The target was a YciI family protein from Parvularcula marina.

Target sequence: MKYMLLIAEDEAANPMPSGGPAFEAYMAPWAAYTQKLQEAGAMSSGAPLELSHTAKSVRVRDGGRTVQDGPYTDSKEQLGGFYIIEAGSMEEALNWAAECPGAKTGVVEVRPIPGWAE

Starting nanobody, numbered sequentially rather than by an antibody scheme: QVQLVESGGGLVQPGGSLRLSCAASGINLIIFNMGWYRQAPGKQRELVARSPYGEPPEYADSVKGRFTISRDNDKSTVYLQMNSLKPEDTAVYYCNILAFDLDEREFKSSWGQGTQVTVSS

Structure prediction before any mutation:
């Protein structure tokens, strides 16, 4: 069964460096985690997201479209990326989430993806 | 997008040595993890050695003390020094890298074509 790992962090507390050795050091734990998922055959998909201030939210009501700048939620921890993983159970998915670097600096929400949506 | 070229395989007698190399090419990539895997006929591909970014190398138990992985980041090349080779080391050896694509802003995994290592008397 597939699970989405939704990774949220406090963007001010753990900013991504712009480049150079600091960026490489920041990314290395993520590279190690991604490789571990791939070696286990558990990696399906994943991507980082731009910072939450770049987001826009769209609603359509009564045929009218509205767009709001910024993230949908007003929270300290904001969505910064995701993985889609293959796991045999929620407990296995939670074990993967606990190993994620984002679990140490923020939170990883684990959400099952229903089999008909795969 | 990332191309890998392995070399250094061949036929060797038990107790002999070989040095495998794998050169990576591509643009706008940061290469984080480099490693060697092997697959014997009728078996699943298994990890031999890996060189995680900024961390000590890791080895499969079966090759510890005999194999040494090293990397040259300036040349985007990873090496596997194989000493005290045994018939059970016979396999196709594959290089694997995990890189970050700066243009697409995502990790990409790439595999080489494989190089045959045969250990027989």
């Amino acid at each position: 069964m597939k699970y989405m790992l939704l990774i949220a962090e406090d963007e001010a507390a753990n900013p991504m460096p712009s480049g150079g050795p600091a960026f490489e050091a920041y990314m290395a734990p993520w590279a190690a985690y991604t490789q571990k998922l791939q070696e286990a055959g558990a990696m399906s998909s994943g991507a980082p997201l731009e910072l939450s201030h770049t987001a826009k939210s769209v609603r359509v009501r009564d045929g009218g479209r509205t767009v709001q700048d910024g993230p949908y939620t007003d929270s300290k921890e904001q969505l910064g990326g995701f993985y889609i993983i293959e796991a045999g159970s929620m407990e296995e998915a939670l074990n993967w989430a606990a190993e994620c670097p984002g679990a140490k600096t923020g939170v990883v929400e684990v959400r099952p993806i229903p089999g008909w949506a795969e | 997008q990332v191309q890998l070229v392995e070399s250094g395989g061949g036929l060797v007698q038990p107790g002999g040595s070989l040095r495998l190399s794998c050169a990576a090419s591509g643009i706008n990539l940061i290469i984080f993890n480099m490693g060697w895997y092997r697959q014997a006929p009728g078996k699943q591909r298994e990890l031999v050695a890996r060189s995680p970014y900024g961390e000590p190398p890791e080895y499969a138990d079966s090759v510890k003390g005999r194999f040494t992985i090293s990397r040259d980041n300036d040349k985007s090349t990873v090496y596997l020094q194989m000493n005290s080779l045994k018939p059970e080391d016979t396999a196709v050896y594959y290089c694997n890298i995990l890189a970050f694509d700066l243009d697409e802003r995502e990790f990409k995994s790439s595999w080489g074509q494989g190089t045959q290592v045969t250990v027989s008397s």

Every structure and outcome here was computed rather than measured, with each effect drawn from a comparison of predicted interfaces.

Changing the binder's Phe32 to Leu and Asn33 to Lys, both in CDR1, was predicted to make it bind far less strongly. Phe32 had rested against the target's Glu24, Met27, Ala28 and Ala31, while Asn33 hydrogen-bonded to Gln35 and the Ala31 backbone. The mutant could not be placed reliably on the target, so neither substitution could be singled out. The starting design remained the incumbent, the best so far.

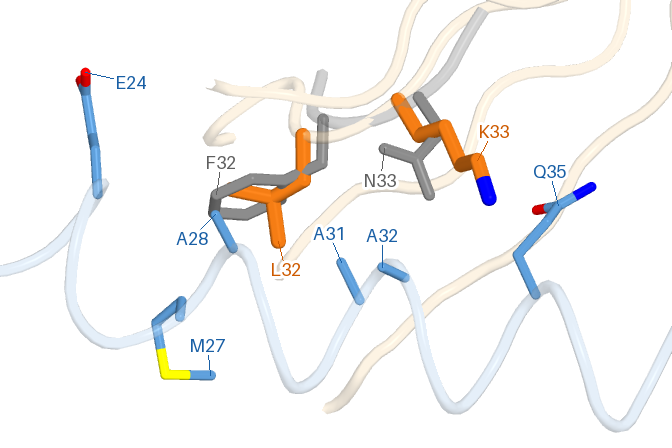
Phe32 to Leu and Asn33 to Lys, with old side chains in gray, new ones in orange, and target residues, including Glu24, Met27, Ala31 and Gln35, in blue. Dashes in these pictures mark polar contacts in a single prediction; some don't hold up in repeat predictions, and the text doesn't count them.

Next came Asn96 to Gly in CDR3, and predicted binding held. A glancing contact with the target's Gln35 disappeared, while the binder's Ser109 gained a hydrogen bond to the target's Gln38. With no net benefit, the substitution was not kept.

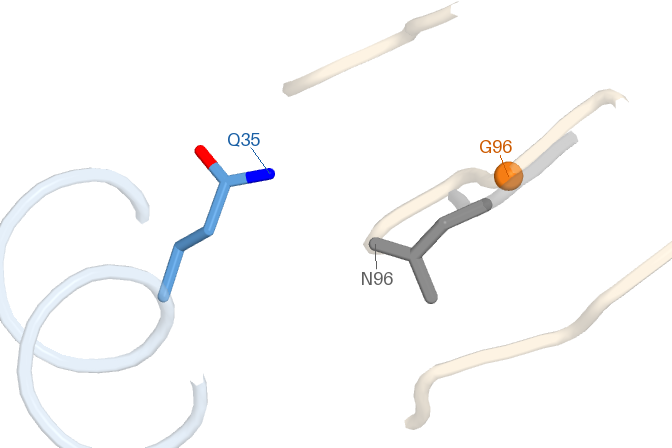
Asn96 to Gly beside the target's Gln35.

With Phe107 to Leu and Ser109 to Asn in CDR3, computed affinity worsened. Phe107 had nestled among the target's Met27, Trp30, Ala31 and Thr34, whereas Ser109 only grazed Gln38. Losing the ring from that largely nonpolar patch seemed the likelier cause, but the substitutions came together and gave no dependable structure. Both were dropped.

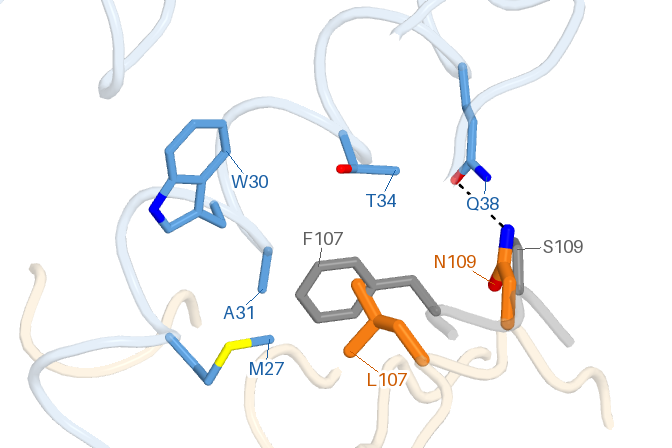
Phe107 to Leu and Ser109 to Asn, with the target's Met27, Trp30, Ala31, Thr34 and Gln38.

Carrying Tyr53 to Lys in CDR2, the binder was expected to perform much like the incumbent. Tyrosine had hydrogen-bonded to the target's Glu24 and leaned on both it and Ala28. Lysine formed a salt bridge with Glu24 instead, and the binder's Phe107 lost contact with the target's Thr34. The trade appeared even, and tyrosine stayed.

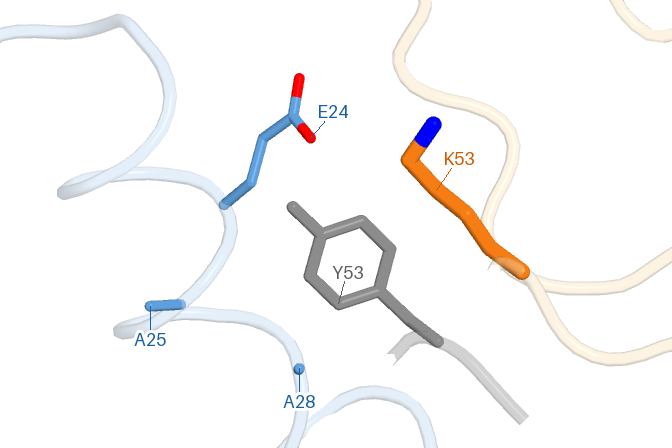
Tyr53 to Lys near the target's Glu24, Ala25 and Ala28.

The prediction for Phe32 to Tyr in CDR1 was that it strengthened binding. The ring still lay against the target's Glu24, Met27, Ala28 and Ala31, and the residue now also hydrogen-bonded to the Glu24 backbone. Tyrosine's hydroxyl probably supplied a polar anchor without disturbing the fit against this helical surface. This mutant became the incumbent.

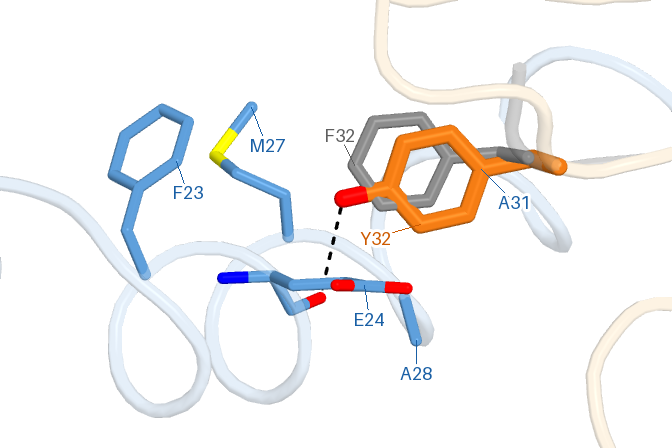
Phe32 to Tyr among the target's Phe23, Glu24, Met27, Ala28 and Ala31.

When Pro56 was changed to Ser in CDR2, the modelled binder held on about as strongly as before. Neither residue made lasting contact with the target, which probably explained the indifference. Proline was retained.

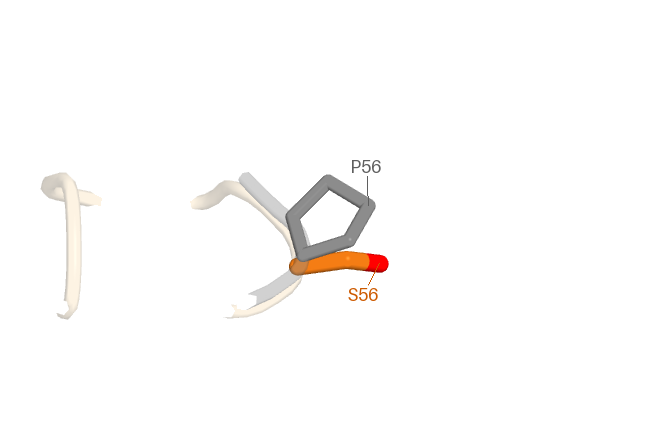
Pro56 to Ser, with no target residue close enough to draw.

The next substitution was Leu98 to Ile in CDR3, and predicted binding worsened sharply. Leucine had sat against the target's Ala31, and the mutant had no trustworthy bound arrangement. Isoleucine is the same size but branches closer to the backbone, a shape that may have fitted poorly here. The incumbent stood.

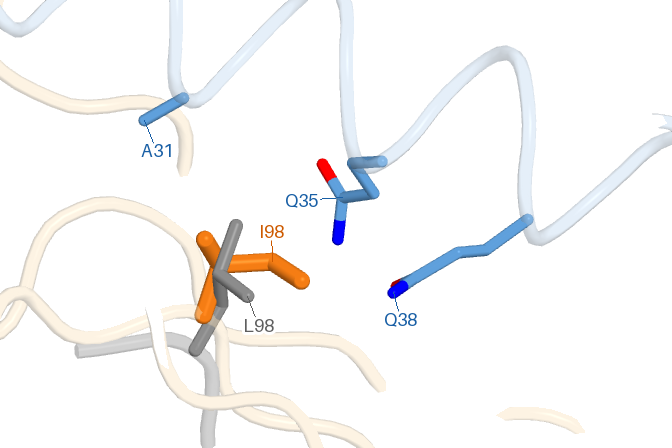
Leu98 to Ile near the target's Ala31, Gln35 and Gln38.

With Leu98 to Tyr, computed affinity was maintained. Tyrosine kept the contact with the target's Ala31, reached Gln35 and hydrogen-bonded to Gln38, but the binder's Tyr53 lost its hydrogen bond to Glu24. Gains and losses may have cancelled, and the position evidently had room for a larger side chain. Leucine stayed.

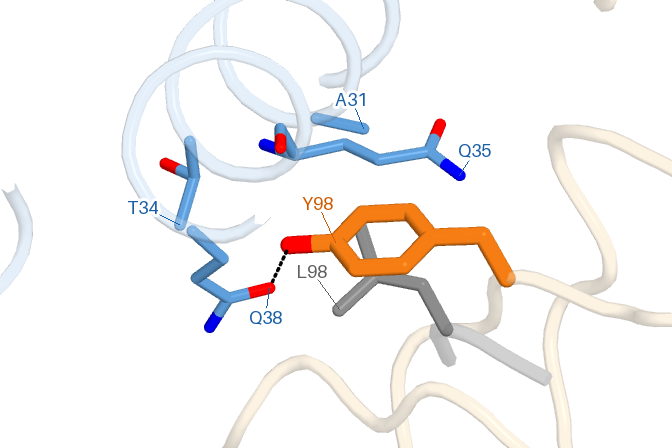
Leu98 to Tyr with the target's Ala31, Thr34, Gln35 and Gln38.

Carrying Leu98 to Val and Phe100 to Trp in CDR3, the nanobody was predicted to be a far weaker binder than the incumbent. Leu98 had touched the target's Ala31, and Phe100 its Phe23 and Met27, but no credible complex emerged for the mutant. Valine branches early, like isoleucine, and may have shared its problem, although the bulkier tryptophan could also have been responsible. Neither was kept.

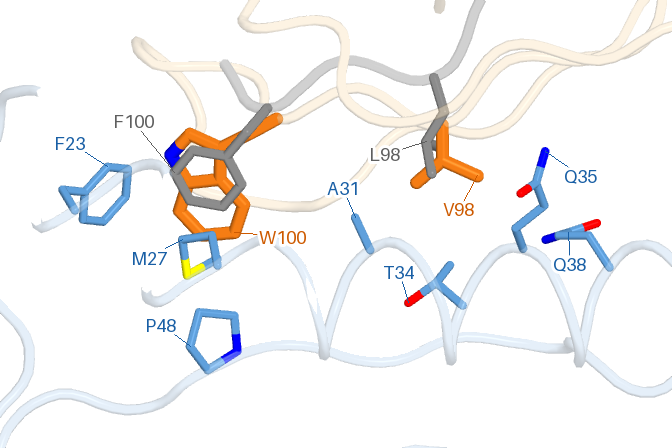
Leu98 to Val and Phe100 to Trp, with target residues including Phe23, Met27, Ala31 and Pro48.

The modelling suggested that Arg105 to Ile and Glu106 to Arg, together in CDR3, strengthened binding. Position 105 exchanged a salt bridge with the target's Glu50 for nonpolar contact with Pro48, on a strand. Arg106 brushed the target's Gly46, where glutamate had made no consistent contact. Covering proline may have been worth more than a charge pair competing with water, though neither substitution was tested alone. Both entered the incumbent.

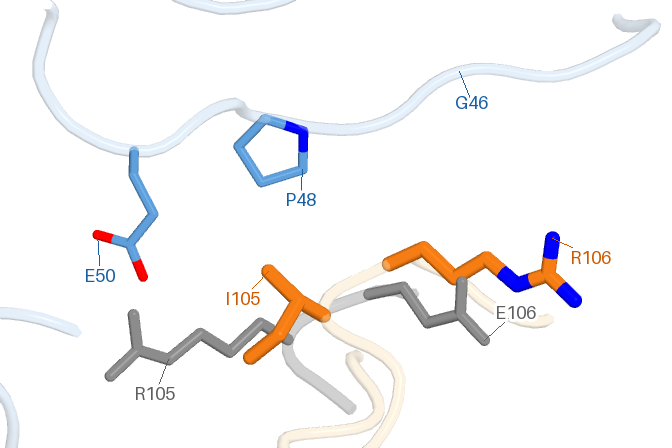
Arg105 to Ile and Glu106 to Arg beside the target's Gly46, Pro48 and Glu50.

Changing Leu102 to Val in CDR3 was predicted to make the nanobody bind less strongly. The shorter side chain gave up a light touch on the target's Phe23, and the binder's Tyr53 lost its hydrogen bond to Glu24. Leucine's reach may have mattered more than its faint contact implied, and it was retained.

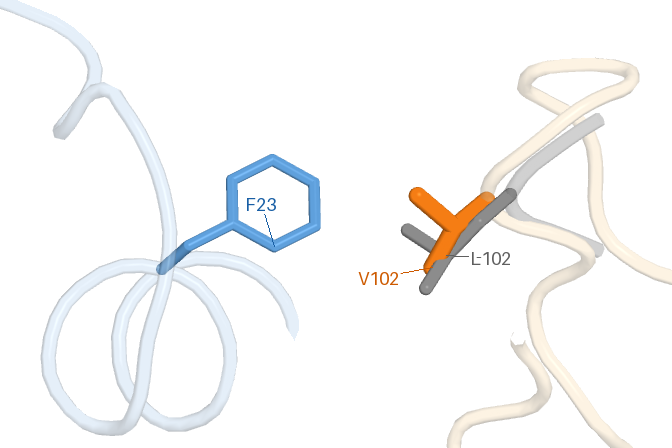
Leu102 to Val near the target's Phe23.

Next came Ser109 to Tyr in CDR3, and predicted binding improved. Serine had only skimmed the target's Gln38, whereas tyrosine settled against it. The broad ring probably covered surface that serine was too small to reach. This mutant became the incumbent.

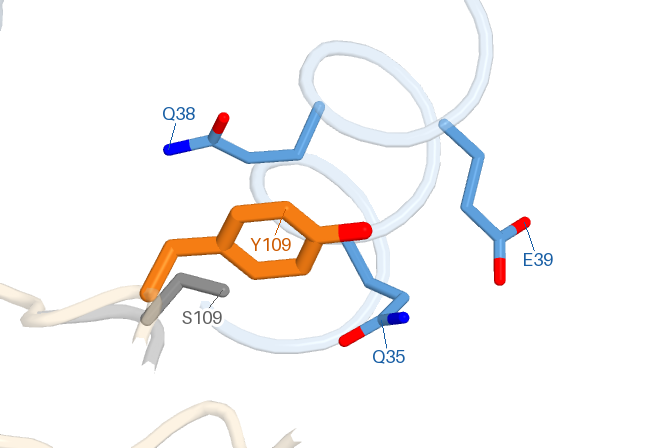
Ser109 to Tyr with the target's Gln35, Gln38 and Glu39.

With Tyr53 to His in CDR2 and Leu102 to Tyr in CDR3, computed affinity fell steeply. In the incumbent, Tyr53 hydrogen-bonded to the target's Glu24 and lay against Ala28, and Leu102 now pressed on Phe23. The mutant could not be positioned with confidence, leaving it unclear whether the shorter histidine, the larger tyrosine or both were responsible. Both were discarded.

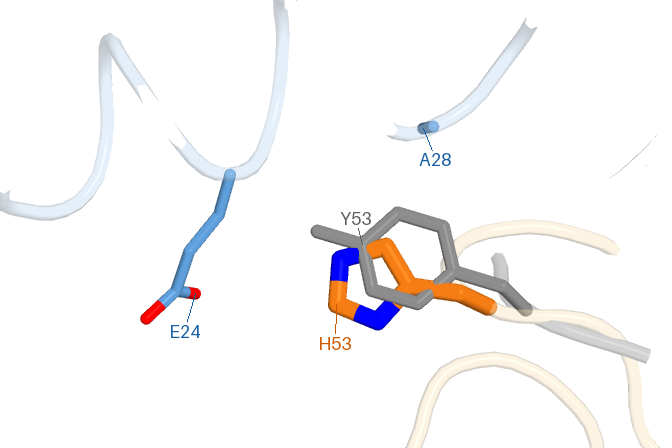
Tyr53 to His beside the target's Glu24 and Ala28.

Carrying Asn33 to Gln in CDR1 and Tyr53 to Phe in CDR2, the binder was expected to be far weaker than the incumbent. Asn33 had hydrogen-bonded to the target's Gln35, and Tyr53 to its Glu24. Glutamine pushes the amide farther out and phenylalanine lacks the hydroxyl, so both bonds may have suffered, but there was no reliable structure to check. The incumbent stood.

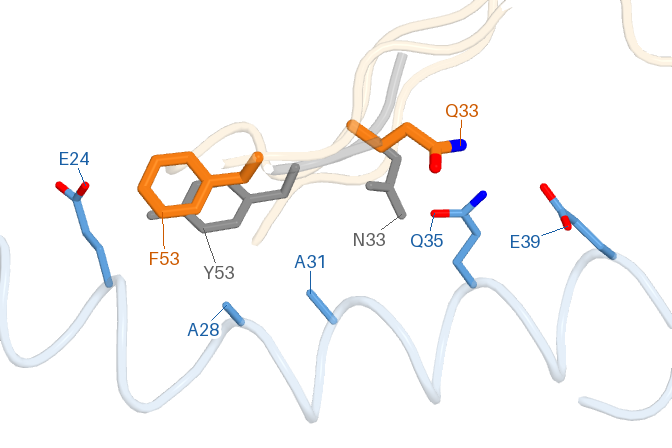
Asn33 to Gln and Tyr53 to Phe, with the target's Glu24, Ala28, Ala31, Gln35 and Glu39.

The prediction for Tyr32 to Met in CDR1 was that it weakened binding. Methionine still met the target's Met27, Ala28 and Ala31, but neither rested on Glu24 nor bonded to its backbone. The binder's Asn33 gained a hydrogen bond to the Ala31 backbone while losing its close fit against Gln35, and the binder's Leu102 slipped off Phe23. A flexible chain apparently could not replace the ring and its hydroxyl, so tyrosine stayed.

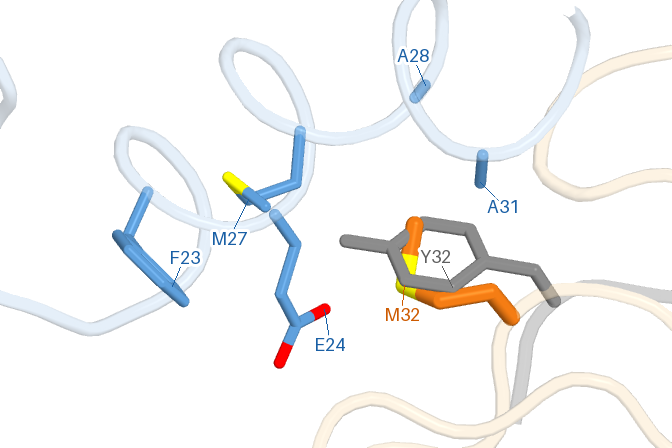
Tyr32 to Met among the target's Phe23, Glu24, Met27, Ala28 and Ala31.

When Met34 was changed to Trp in CDR1, the modelled binder held on about as strongly as the incumbent. Neither side chain engaged the target steadily, so the extra bulk presumably offered the interface nothing. It was not carried forward.

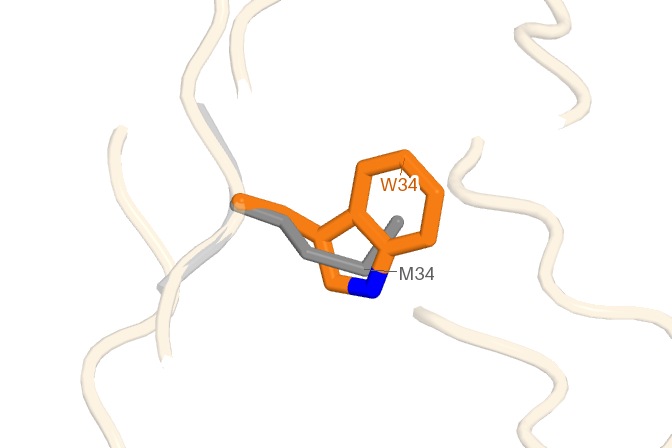
Met34 to Trp, with no target residue near enough to show.

Next came Ile30 to Val with Tyr32 to Phe in CDR1, and predicted binding worsened. Valine kept contact with the target's Glu24 but no longer reached Phe23. Phenylalanine preserved the ring's contacts but lost the hydrogen bond to the Glu24 backbone. The earlier single substitution at position 32 suggested that the missing hydroxyl contributed, while valine's share stayed uncertain. Neither was kept.

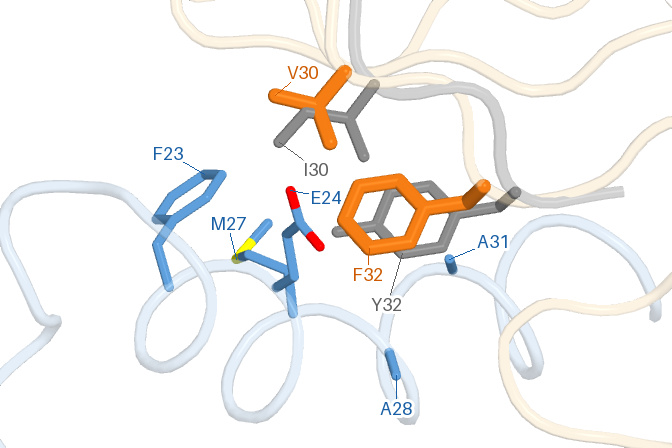
Ile30 to Val and Tyr32 to Phe, with the target's Phe23, Glu24, Met27, Ala28 and Ala31.

The best design overall carried Phe32 to Tyr, Arg105 to Ile, Glu106 to Arg and Ser109 to Tyr. It was predicted to bind far better than the starting nanobody, with moderate confidence in the modelled interface.

Final sequence: QVQLVESGGGLVQPGGSLRLSCAASGINLIIYNMGWYRQAPGKQRELVARSPYGEPPEYADSVKGRFTISRDNDKSTVYLQMNSLKPEDTAVYYCNILAFDLDEIRFKYSWGQGTQVTVSS

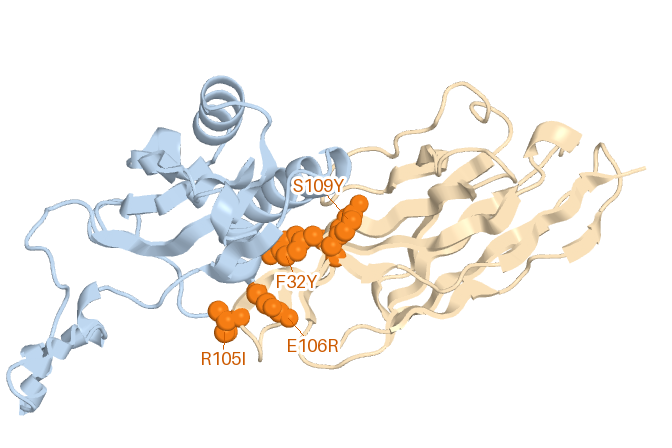
The whole final complex, with the target in pale blue, the binder in pale orange, and side chains that differ from the start as orange spheres.

Against this target, the predictions favored covering the helical surface from Phe23 to Glu39 with aromatic and nonpolar side chains, supported by well-placed polar groups. The clearest preferences were for tyrosine at binder position 32, bonding to the target's Glu24 backbone, and at 109, covering its Gln38. The binder's Ile30, Phe100 and Leu102 gathered around the target's Phe23, while Phe107 covered its Met27, Trp30, Ala31 and Thr34. Toward the target's strand, the favored pair was a nonpolar Ile105 against Pro48, with Arg106 alongside.

Polar support came from the binder's Asn33 at the target's Gln35, and from a partner for Glu24 at position 53, where tyrosine and lysine served about equally. The framework's Tyr37 and Arg50 held the target's Glu39 by a hydrogen bond and a salt bridge, though neither was varied. Binder position 98 accepted leucine or tyrosine.

The predictions argued against early-branching side chains at binder position 98, shortening Leu102 to Val, and replacing Tyr32 with Met. Mutants that altered Ile30, Asn33, Phe100 or Phe107, or put His or Phe at 53, also fared worse, but each carried a second substitution, so those results called for caution without establishing which change was at fault.